# Notebook: a minibinder against a bacterial TfoX N-terminal domain-containing protein

Target sequence: MFGGVGLYRGDLFFAIVARDVLYLKVDDETRGSFERIGSRPFRPYPDRPGSMQYYDVPLAVLEDADDLLRRARGAVAAAQRGGEKKSTRRRR

Starting binder sequence: QRVSLRASDANAAGVVLHLELVPFNDAPLRPRRRESFTVRVRSGKAARVTVTPLGEGRYRFTARAASPDVTADELLDALLLVAFAFLRRFLRR

Structure prediction before any mutation:
């Protein structure tokens, strides 16, 4: 477990706050909108390759309540889609 | 440790949604008092959001409808608004 704070809705882990930065869960449907604003993925172990599908939220978004809320809802939805896919694939 | 309650129906009157903030490592959150907020949602309806300290830097955000037609999605919006307002103190230092 990496240091910081996790946000959950039920079993859905959808946000991380670490080192004063908010990260939101993304998936293939939402990642592009974060990449377009220059957001970078969370790296829980900076000295190892690999990252989590959580992208940082810049100050401009944090100060725009409508955009932040939209992106946060997207994070919950991305977490939901990921849980549904894992459940289906784990049966195989 | 985490408490969850899922909205199960489209008409969420009486439905409680929870959002849990869980520290790991060095999270300097204040765990000392319960707060409640009335939040207007998209439709002009109201949700009541309560922030409950659970100890050890953990917090539960609970949204309840304050009118019968508040949807589960509107409760999530209210939860997110309050949770991020709470976290802004933490993020902005």
């Amino acid at each position: 477990m990496f240091g910081g704070v996790g946000l959950y809705r039920g079993d859905l882990f959808f946000a991380i706050v670490a080192r004063d930065v908010l990260y939101l869960k993304v998936d293939d449907e939402t990642r592009g909108s974060f990449e377009r604003i220059g957001s970078r993925p969370f790296r829980p172990y900076p000295d190892r390759p690999g990252s989590m599908q959580y992208y940082d939220v810049p100050l401009a978004v944090l100060e725009d309540a409508d955009d932040l809320l939209r992106r946060a809802r997207g994070a919950v939805a991305a977490a939901q889609r990921g849980g549904e896919k894992k459940s289906t694939r784990r049966r195989r | 440790q985490r408490v969850s309650l899922r909205a199960s129906d489209a008409n969420a009157a009486g439905v409680v949604l929870h959002l849990e903030l869980v520290p790991f490592n060095d999270a300097p959150l204040r765990p000392r008092r319960r707060e409640s907020f009335t939040v207007r949602v998209r439709s002009g309806k109201a949700a009541r959001v309560t922030v409950t300290p659970l100890g050890e830097g953990r917090y539960r955000f609970t949204a309840r409808a304050a009118s019968p037609d508040v949807t589960a999605d509107e409760l999530l919006d209210a939860l997110l608004l309050v949770a991020f307002a709470f976290l802004r103190r933490f993020l902005r230092r």

Every structure and every effect on binding below is computed by a prediction model; nothing here is measured at the bench.

The binder has 93 residues. Its first strand pairs with the target strand running from Gly4 to Arg9: binder Glu20, Val22 and Phe24 make backbone hydrogen bonds with target Tyr8, Gly6 and Gly4. Its first helix lies over a largely nonpolar surface that includes target Leu7, Val17, Leu22, Leu68, Leu69 and Ala72. Charge appears at the rim, where binder Asp77 forms a salt bridge with target Arg73 and binder Arg93 forms one with target Asp20.

## Arg2Val, Phe24Leu

Once Arg2Val and Phe24Leu are introduced, the binder becomes a weaker binder, by prediction. Position 2, in a loop, has no steady target contact before or after. Leu24 keeps the strand pairing with target Gly4 and still packs on Val5 and Ile16, so the loss may reflect the missing aromatic ring. The running best stays the starting design.

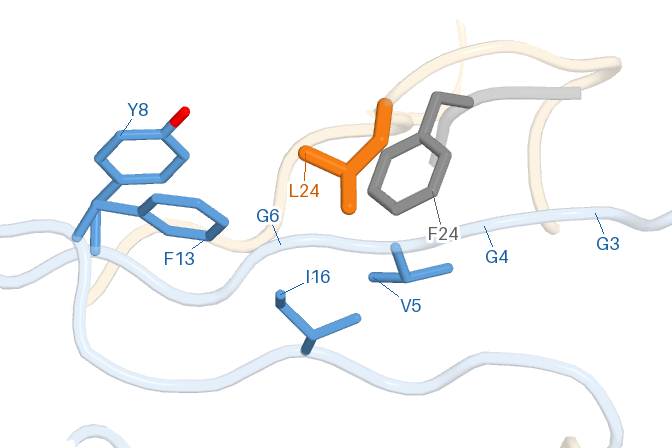
Close-up of Phe24Leu, with the old side chain in gray, the new one in orange and target residues, including Gly4, Val5 and Ile16, in blue. Each close-up shows one of several predicted models, with close polar atoms joined by dashes; the discussion ignores those that don't recur across predictions.

## Ser8Asp

Where Ser8Asp is made, this binder's predicted affinity is preserved. The residue sits in a loop and touches nothing steadily on the target, as serine or as aspartate, so the added negative charge probably has no partner there. The substitution is not carried forward.

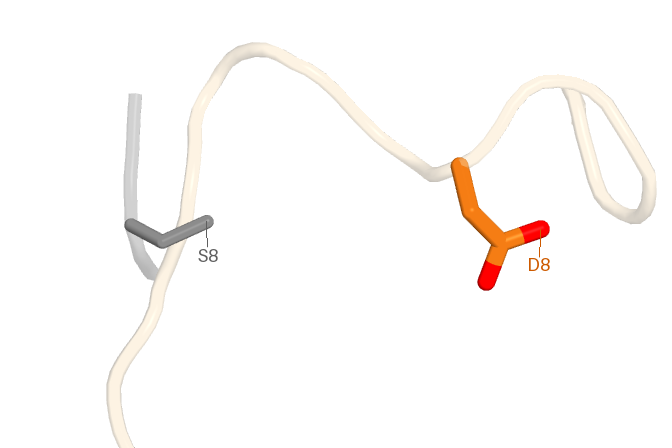
Close-up of Ser8Asp, the old binder laid onto the new pose, with no target residue close enough to be drawn.

## Leu21Ala, Pro28Ala, Arg42Lys

Variant Leu21Ala, Pro28Ala, Arg42Lys on the binder: predicted affinity increased relative to the running best. On the first strand, Leu21 packs on target Val5 and Leu7, while Ala21 makes only light contact. Position 28 has no steady contact either way. Lys42, on the second strand, gains a salt bridge with target Asp66, an attraction of opposite charges that may help, though the three substitutions are not separated. All three are carried forward.

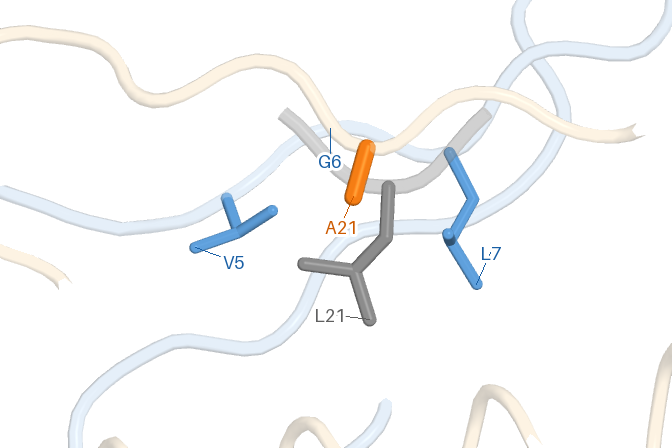
Close-up of Leu21Ala, with target Val5, Gly6 and Leu7.

## Leu19Met, Ala27Ile

Binding to the target is what is examined for the Leu19Met, Ala27Ile mutant, and the computed result is a loss relative to the running best. Leu19, on the strand, packs on target Arg9 and Phe14; Met19 keeps only Phe14. Ile27, in the loop beyond, still packs on target Gly3 and Gly4, so its extra bulk brings no new partner. Which substitution costs more is unresolved, and neither is kept.

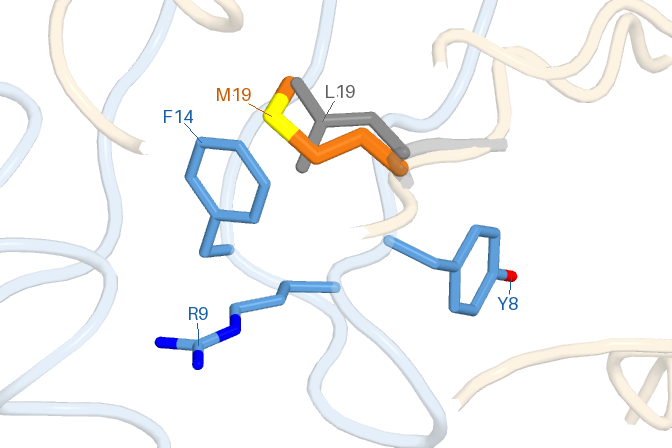
Close-up of Leu19Met, with target Tyr8, Arg9 and Phe14.

## Ala27Val, Leu81Tyr, Phe84Met

Ala27Val, Leu81Tyr and Phe84Met together are expected to weaken binding greatly. Val27 holds the loop's contacts with target Gly3 and Gly4. On the helix, Phe84 packs on target Leu7, Leu22, Leu68 and Ala72, but Met84 keeps only Leu68, and Tyr81 loosens its hold on Leu69. The whole pose shifts, perhaps because the nonpolar helix face is less well filled. The running best is unchanged.

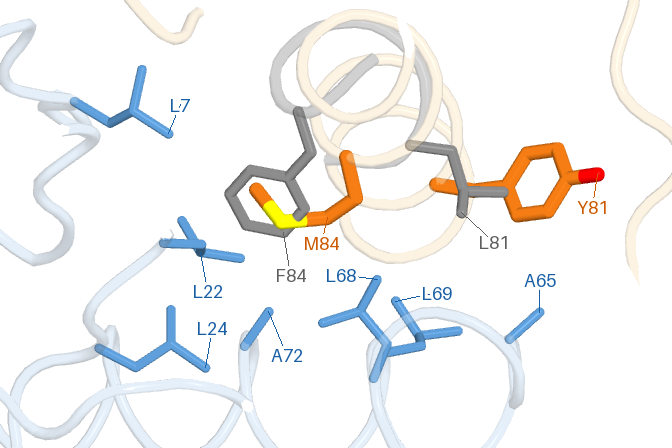
Close-up of Phe84Met and Leu81Tyr, with target residues including Leu7, Leu22, Leu68 and Leu69.

## Asp73Arg

Once Asp73Arg is introduced, the binder becomes a tighter binder, by prediction. Asp73, on the helix, has no steady target contact; Arg73 of the binder packs against Arg73 of the target. Two like charges side by side should repel, and the salt bridge from binder Lys42 to target Asp66 is lost, so the contacts do not explain the gain. This lone substitution is carried forward.

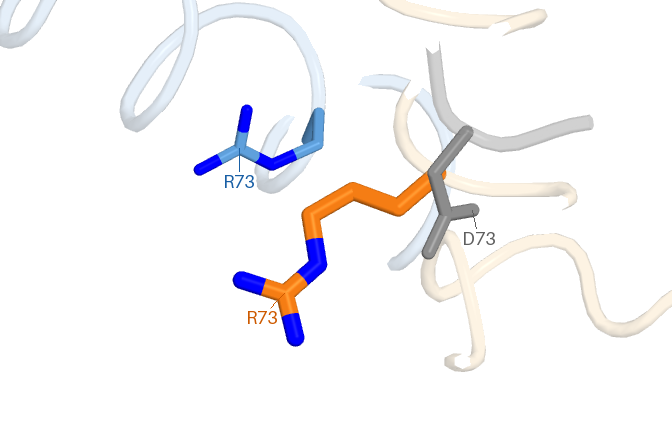
Close-up of the binder's Asp73Arg beside target Arg73.

## Arg2Ser, Phe24Ala, Arg92His

Where Arg2Ser, Phe24Ala and Arg92His are made, this binder's predicted affinity slips a long way. In the running best, Phe24 packs on target Met1, Gly3, Gly4, Val5 and Ile16, Arg92 only grazes Asp20, and Arg2 has no steady contact. The mutant's placement is too uncertain to read its contacts. Alanine's small side chain would leave much of the phenylalanine's space empty, a likely but unisolated cause. None is kept.

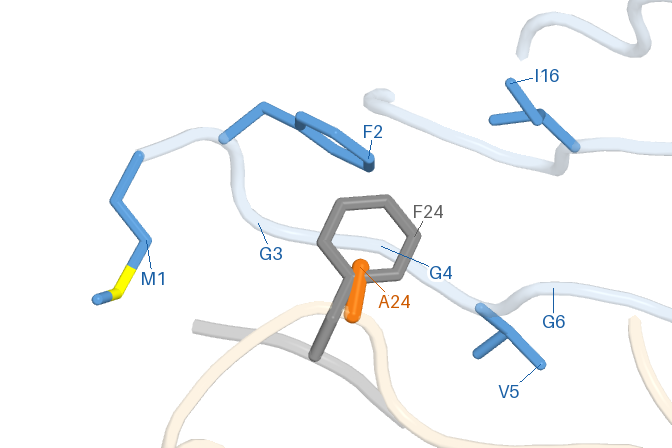
Close-up of Phe24Ala, with target residues including Met1, Gly4, Val5 and Ile16.

## Arg2Tyr, Asn25Trp

Variant Arg2Tyr, Asn25Trp on the binder: predicted affinity greatly decreased relative to the running best. Asn25, in the loop after the first strand, has a side chain that hydrogen-bonds to the backbone of target Met1. Trp25 gives that up and packs on Met1, Phe2, Pro44 and Tyr45, while Tyr2 only brushes Arg9. More nonpolar contact evidently does not make up for what is lost, though the pair is not separated. The running best stands.

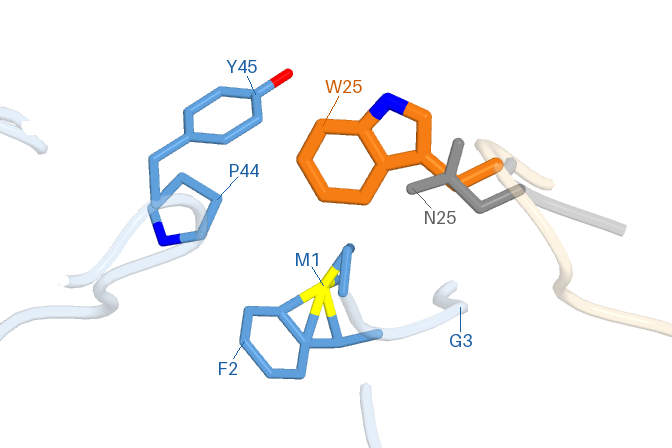
Close-up of Asn25Trp, with target residues including Met1, Phe2, Pro44 and Tyr45.

## Phe24Trp, Phe84Val, Leu87Phe

Binding to the target is what is examined for the Phe24Trp, Phe84Val, Leu87Phe mutant, and the computed result is a large loss relative to the running best. All three positions pack on nonpolar target residues: Phe24 on Val5 and Ile16, Phe84 on Leu7 and Leu22, Leu87 on Val5, Leu7 and Val17. No reliable pose emerges for the mutant. Changing side-chain size at three buried contacts may spoil the fit, but no one substitution can be blamed, and none is kept.

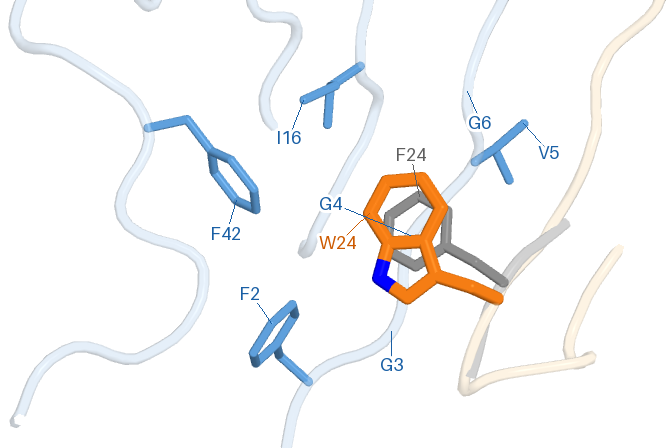
Close-up of Phe24Trp, with target residues including Gly4, Val5, Ile16 and Phe42.

## Leu19His, Phe24Val, Asp77Glu

Leu19His, Phe24Val and Asp77Glu together are expected to weaken binding greatly. Leu19 packs on target Arg9 and Phe14, and Asp77 forms a salt bridge with target Arg73. Glutamate keeps the negative charge, whereas histidine is more polar than leucine and valine is smaller than phenylalanine; these last two changes are the likelier trouble. The mutant's pose is again unreliable, so its contacts cannot settle the matter. The running best is unchanged.

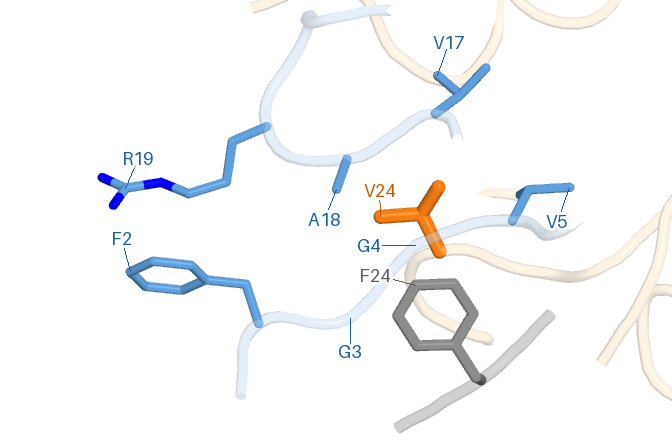
Close-up of Phe24Val, the variant laid onto the earlier design's pose, with target residues including Gly3, Gly4 and Val5.

## Leu76Pro, Phe90Ile, Leu91Gln

Once Leu76Pro, Phe90Ile and Leu91Gln are introduced, the binder becomes neither a tighter nor a weaker binder, by prediction. All three sit on the helix. Leu76 loses a light touch on target Arg73, and position 90 meets nothing steadily. Leu91 packs on target Val17; Gln91 still does, and its polar side chain adds a hydrogen bond to that residue's backbone, which may offset the lost nonpolar character. None is carried forward.

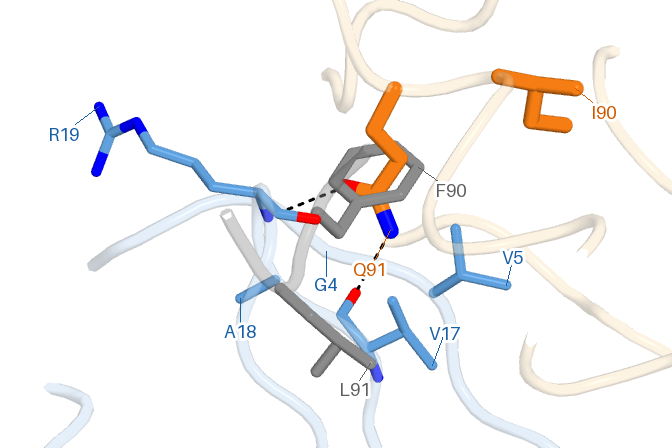
Close-up of Leu91Gln and Phe90Ile, the old binder laid onto the new pose, with target residues including Val5, Val17 and Arg19.

## Arg30Pro, Phe90Leu

Where Arg30Pro and Phe90Leu are made, this binder's predicted affinity climbs. Neither the loop residue 30 nor the helix residue 90 has a steady target contact, before or after. Changes appear elsewhere: binder Phe24 now reaches target Phe42, Ala83 packs on Leu7, and Phe84 adds Phe14. Why these distant substitutions would bring that about is not clear from the contacts. Both are carried forward.

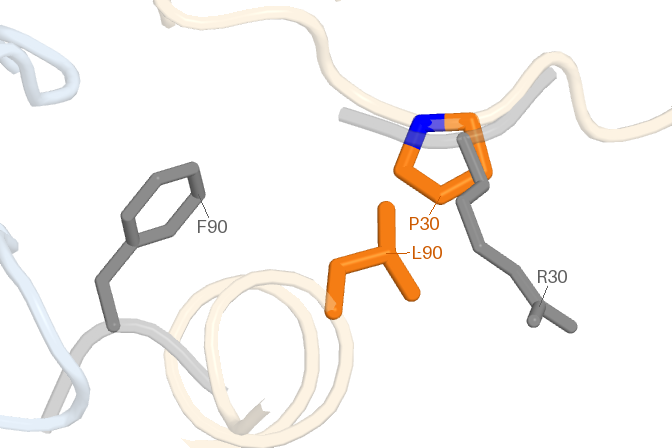
Close-up of Phe90Leu and Arg30Pro, the old binder laid onto the new pose, with no target residue close enough to be drawn.

## Ser4Glu, Leu17Val, Pro23Ala

Variant Ser4Glu, Leu17Val, Pro23Ala on the binder: predicted affinity decreased relative to the running best. Position 4 has no steady contact, Val17 gains only a light touch on target Arg9, and Ala23 keeps proline's light touch on Gly4 and Val5. The contacts do not account for the loss. The running best stands.

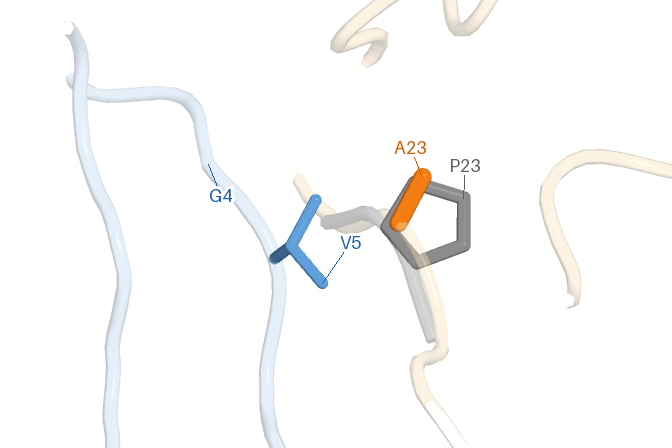
Close-up of Pro23Ala, with target Gly4 and Val5.

## Ala27Asp, Leu91Ile

Binding to the target is what is examined for the Ala27Asp, Leu91Ile mutant, and the computed result is a loss relative to the running best. Ala27 packs on target Gly3 and Gly4; Asp27 only grazes Met1 and Gly3, perhaps because a charged side chain gains little there. Ile91 keeps leucine's packing on Val5 and Val17 and adds Arg19. Elsewhere, binder Arg88 loses its hydrogen bond to the backbone of target Asp20. Neither substitution is kept.

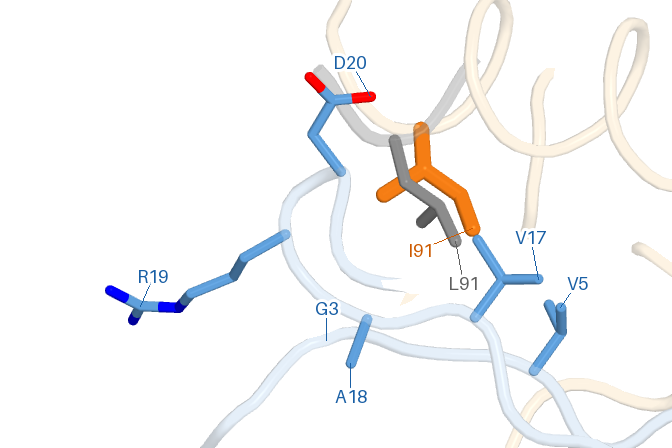
Close-up of Leu91Ile, with target residues including Val5, Val17 and Arg19.

## Phe24Pro

Phe24Pro is expected to weaken binding greatly. Made alone, it removes every steady contact of residue 24, including the backbone hydrogen bond with target Gly4. The pose shifts, and the neighboring pairing of binder Glu20 with target Tyr8 goes too. Proline lacks the aromatic ring and suits a paired strand poorly, which probably explains the damage. Phe24 stays.

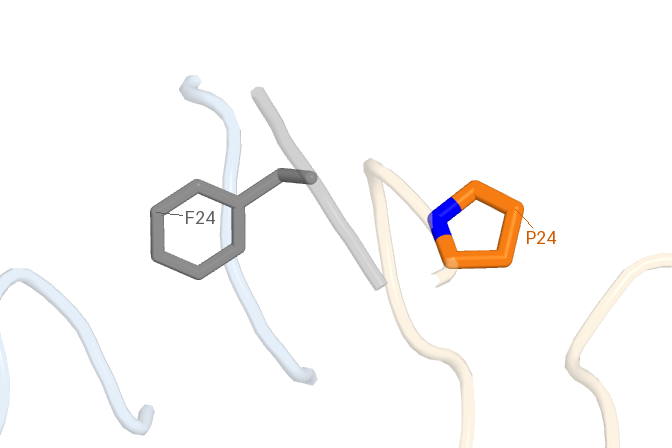
Close-up of Phe24Pro, the old binder laid onto the new pose, with no target residue close enough to be drawn.

## Pro23Ala, Ala83Leu

Once Pro23Ala and Ala83Leu are introduced, the binder becomes a weaker binder, by prediction. Ala23 keeps the light touch on target Gly4 and Val5, and Leu83, on the helix, packs on Leu7 just as alanine does. Binder Phe24, however, loses target Gly3, Ile16 and Phe42. The larger leucine may disturb the fit, but the pair is not separated. Neither is carried forward.

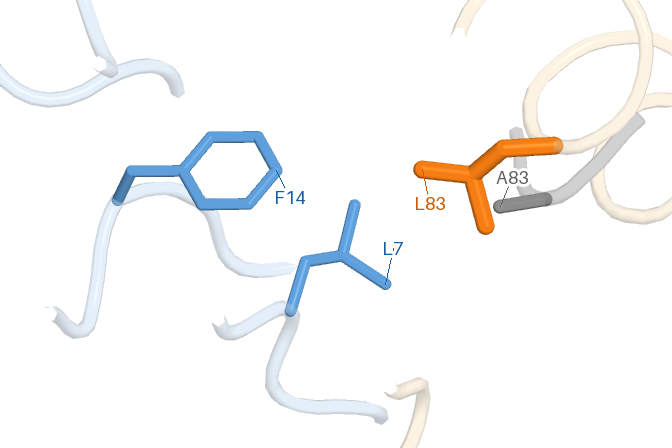
Close-up of Ala83Leu, with target Leu7 and Phe14.

## Ala72Val

Where Ala72Val is made, this binder's predicted affinity is preserved. The helix residue has no steady target contact as alanine or as valine, so a slightly larger nonpolar side chain probably has nothing to act on. The running best is unchanged.

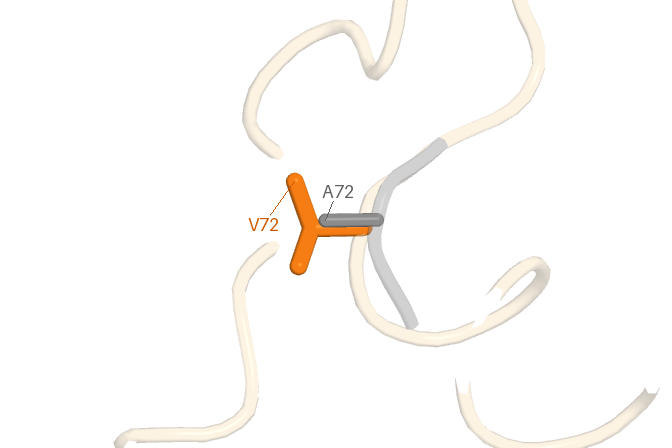
Close-up of Ala72Val, with no target residue close enough to be drawn.

## Phe24Tyr

Variant Phe24Tyr on the binder: predicted affinity decreased relative to the running best. Tyr24 keeps the backbone pairing with target Gly4 and the packing on Gly3, Val5 and Ile16, but loses Phe42. The ring remains, so the added polar hydroxyl is the likely cost in this mostly nonpolar spot. Phe24 is retained.

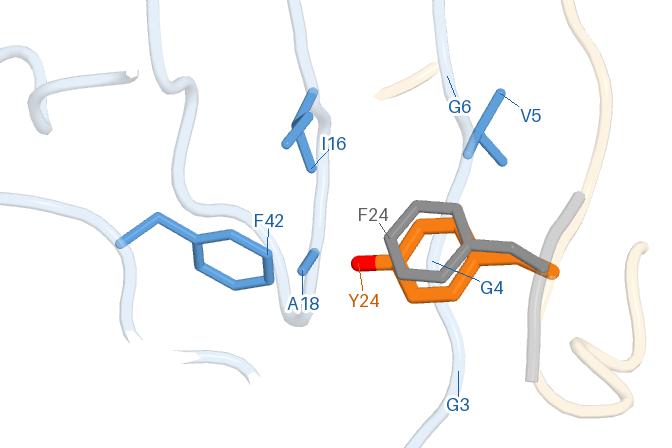
Close-up of Phe24Tyr, with target residues including Gly4, Val5, Ile16 and Phe42.

## The overall best

The best design is the Arg30Pro, Phe90Leu mutant, which also carries Leu21Ala, Pro28Ala, Arg42Lys and Asp73Arg. It is predicted to bind far more strongly than the starting design.

Final binder sequence: QRVSLRASDANAAGVVLHLEAVPFNDAALPPRRRESFTVRVKSGKAARVTVTPLGEGRYRFTARAASPDVTARELLDALLLVAFAFLRRLLRR

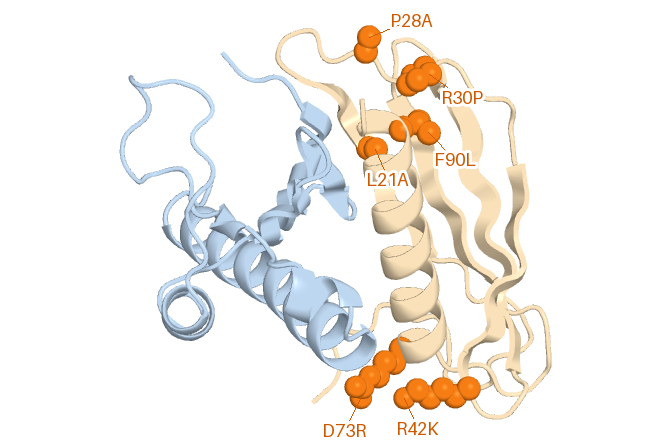
The whole final complex, target in pale blue and binder in pale orange, with side chains that differ from the start as orange spheres.

## What this target wants from a binder

The predictions favor a strand that pairs with target Gly4, Gly6 and Tyr8, backed by a helix with a nonpolar face. Phenylalanine at binder position 24 is the clearest requirement: proline and tyrosine each lose alone, and leucine, alanine, tryptophan and valine all lose in company. The spot appears to want an aromatic, wholly nonpolar side chain of that size.

On the helix, Phe84 and Leu87 supply nonpolar packing around target Leu7. Mutants that alter them fare much worse, though always with other substitutions. Leu19 is best left as leucine on similar, unisolated evidence. Small Ala27 suits the glycines it meets, since isoleucine, valine and aspartate there all appear in losing combinations. Asn25, with its polar side chain, looks preferable to a bulky tryptophan, and Asp77 offers a negative charge to target Arg73.

Not every contact needs filling. Alanine at position 21 belongs to a winning set despite its weaker packing, and position 91 accepts glutamine in one neutral combination. Arginine at position 73 helps on its own, for reasons the contacts leave open. Positions 8 and 72 seem indifferent to the single substitutions tried. The predictions advise against disturbing Phe24 or breaking the strand pairing, and against reworking several nonpolar contacts at once.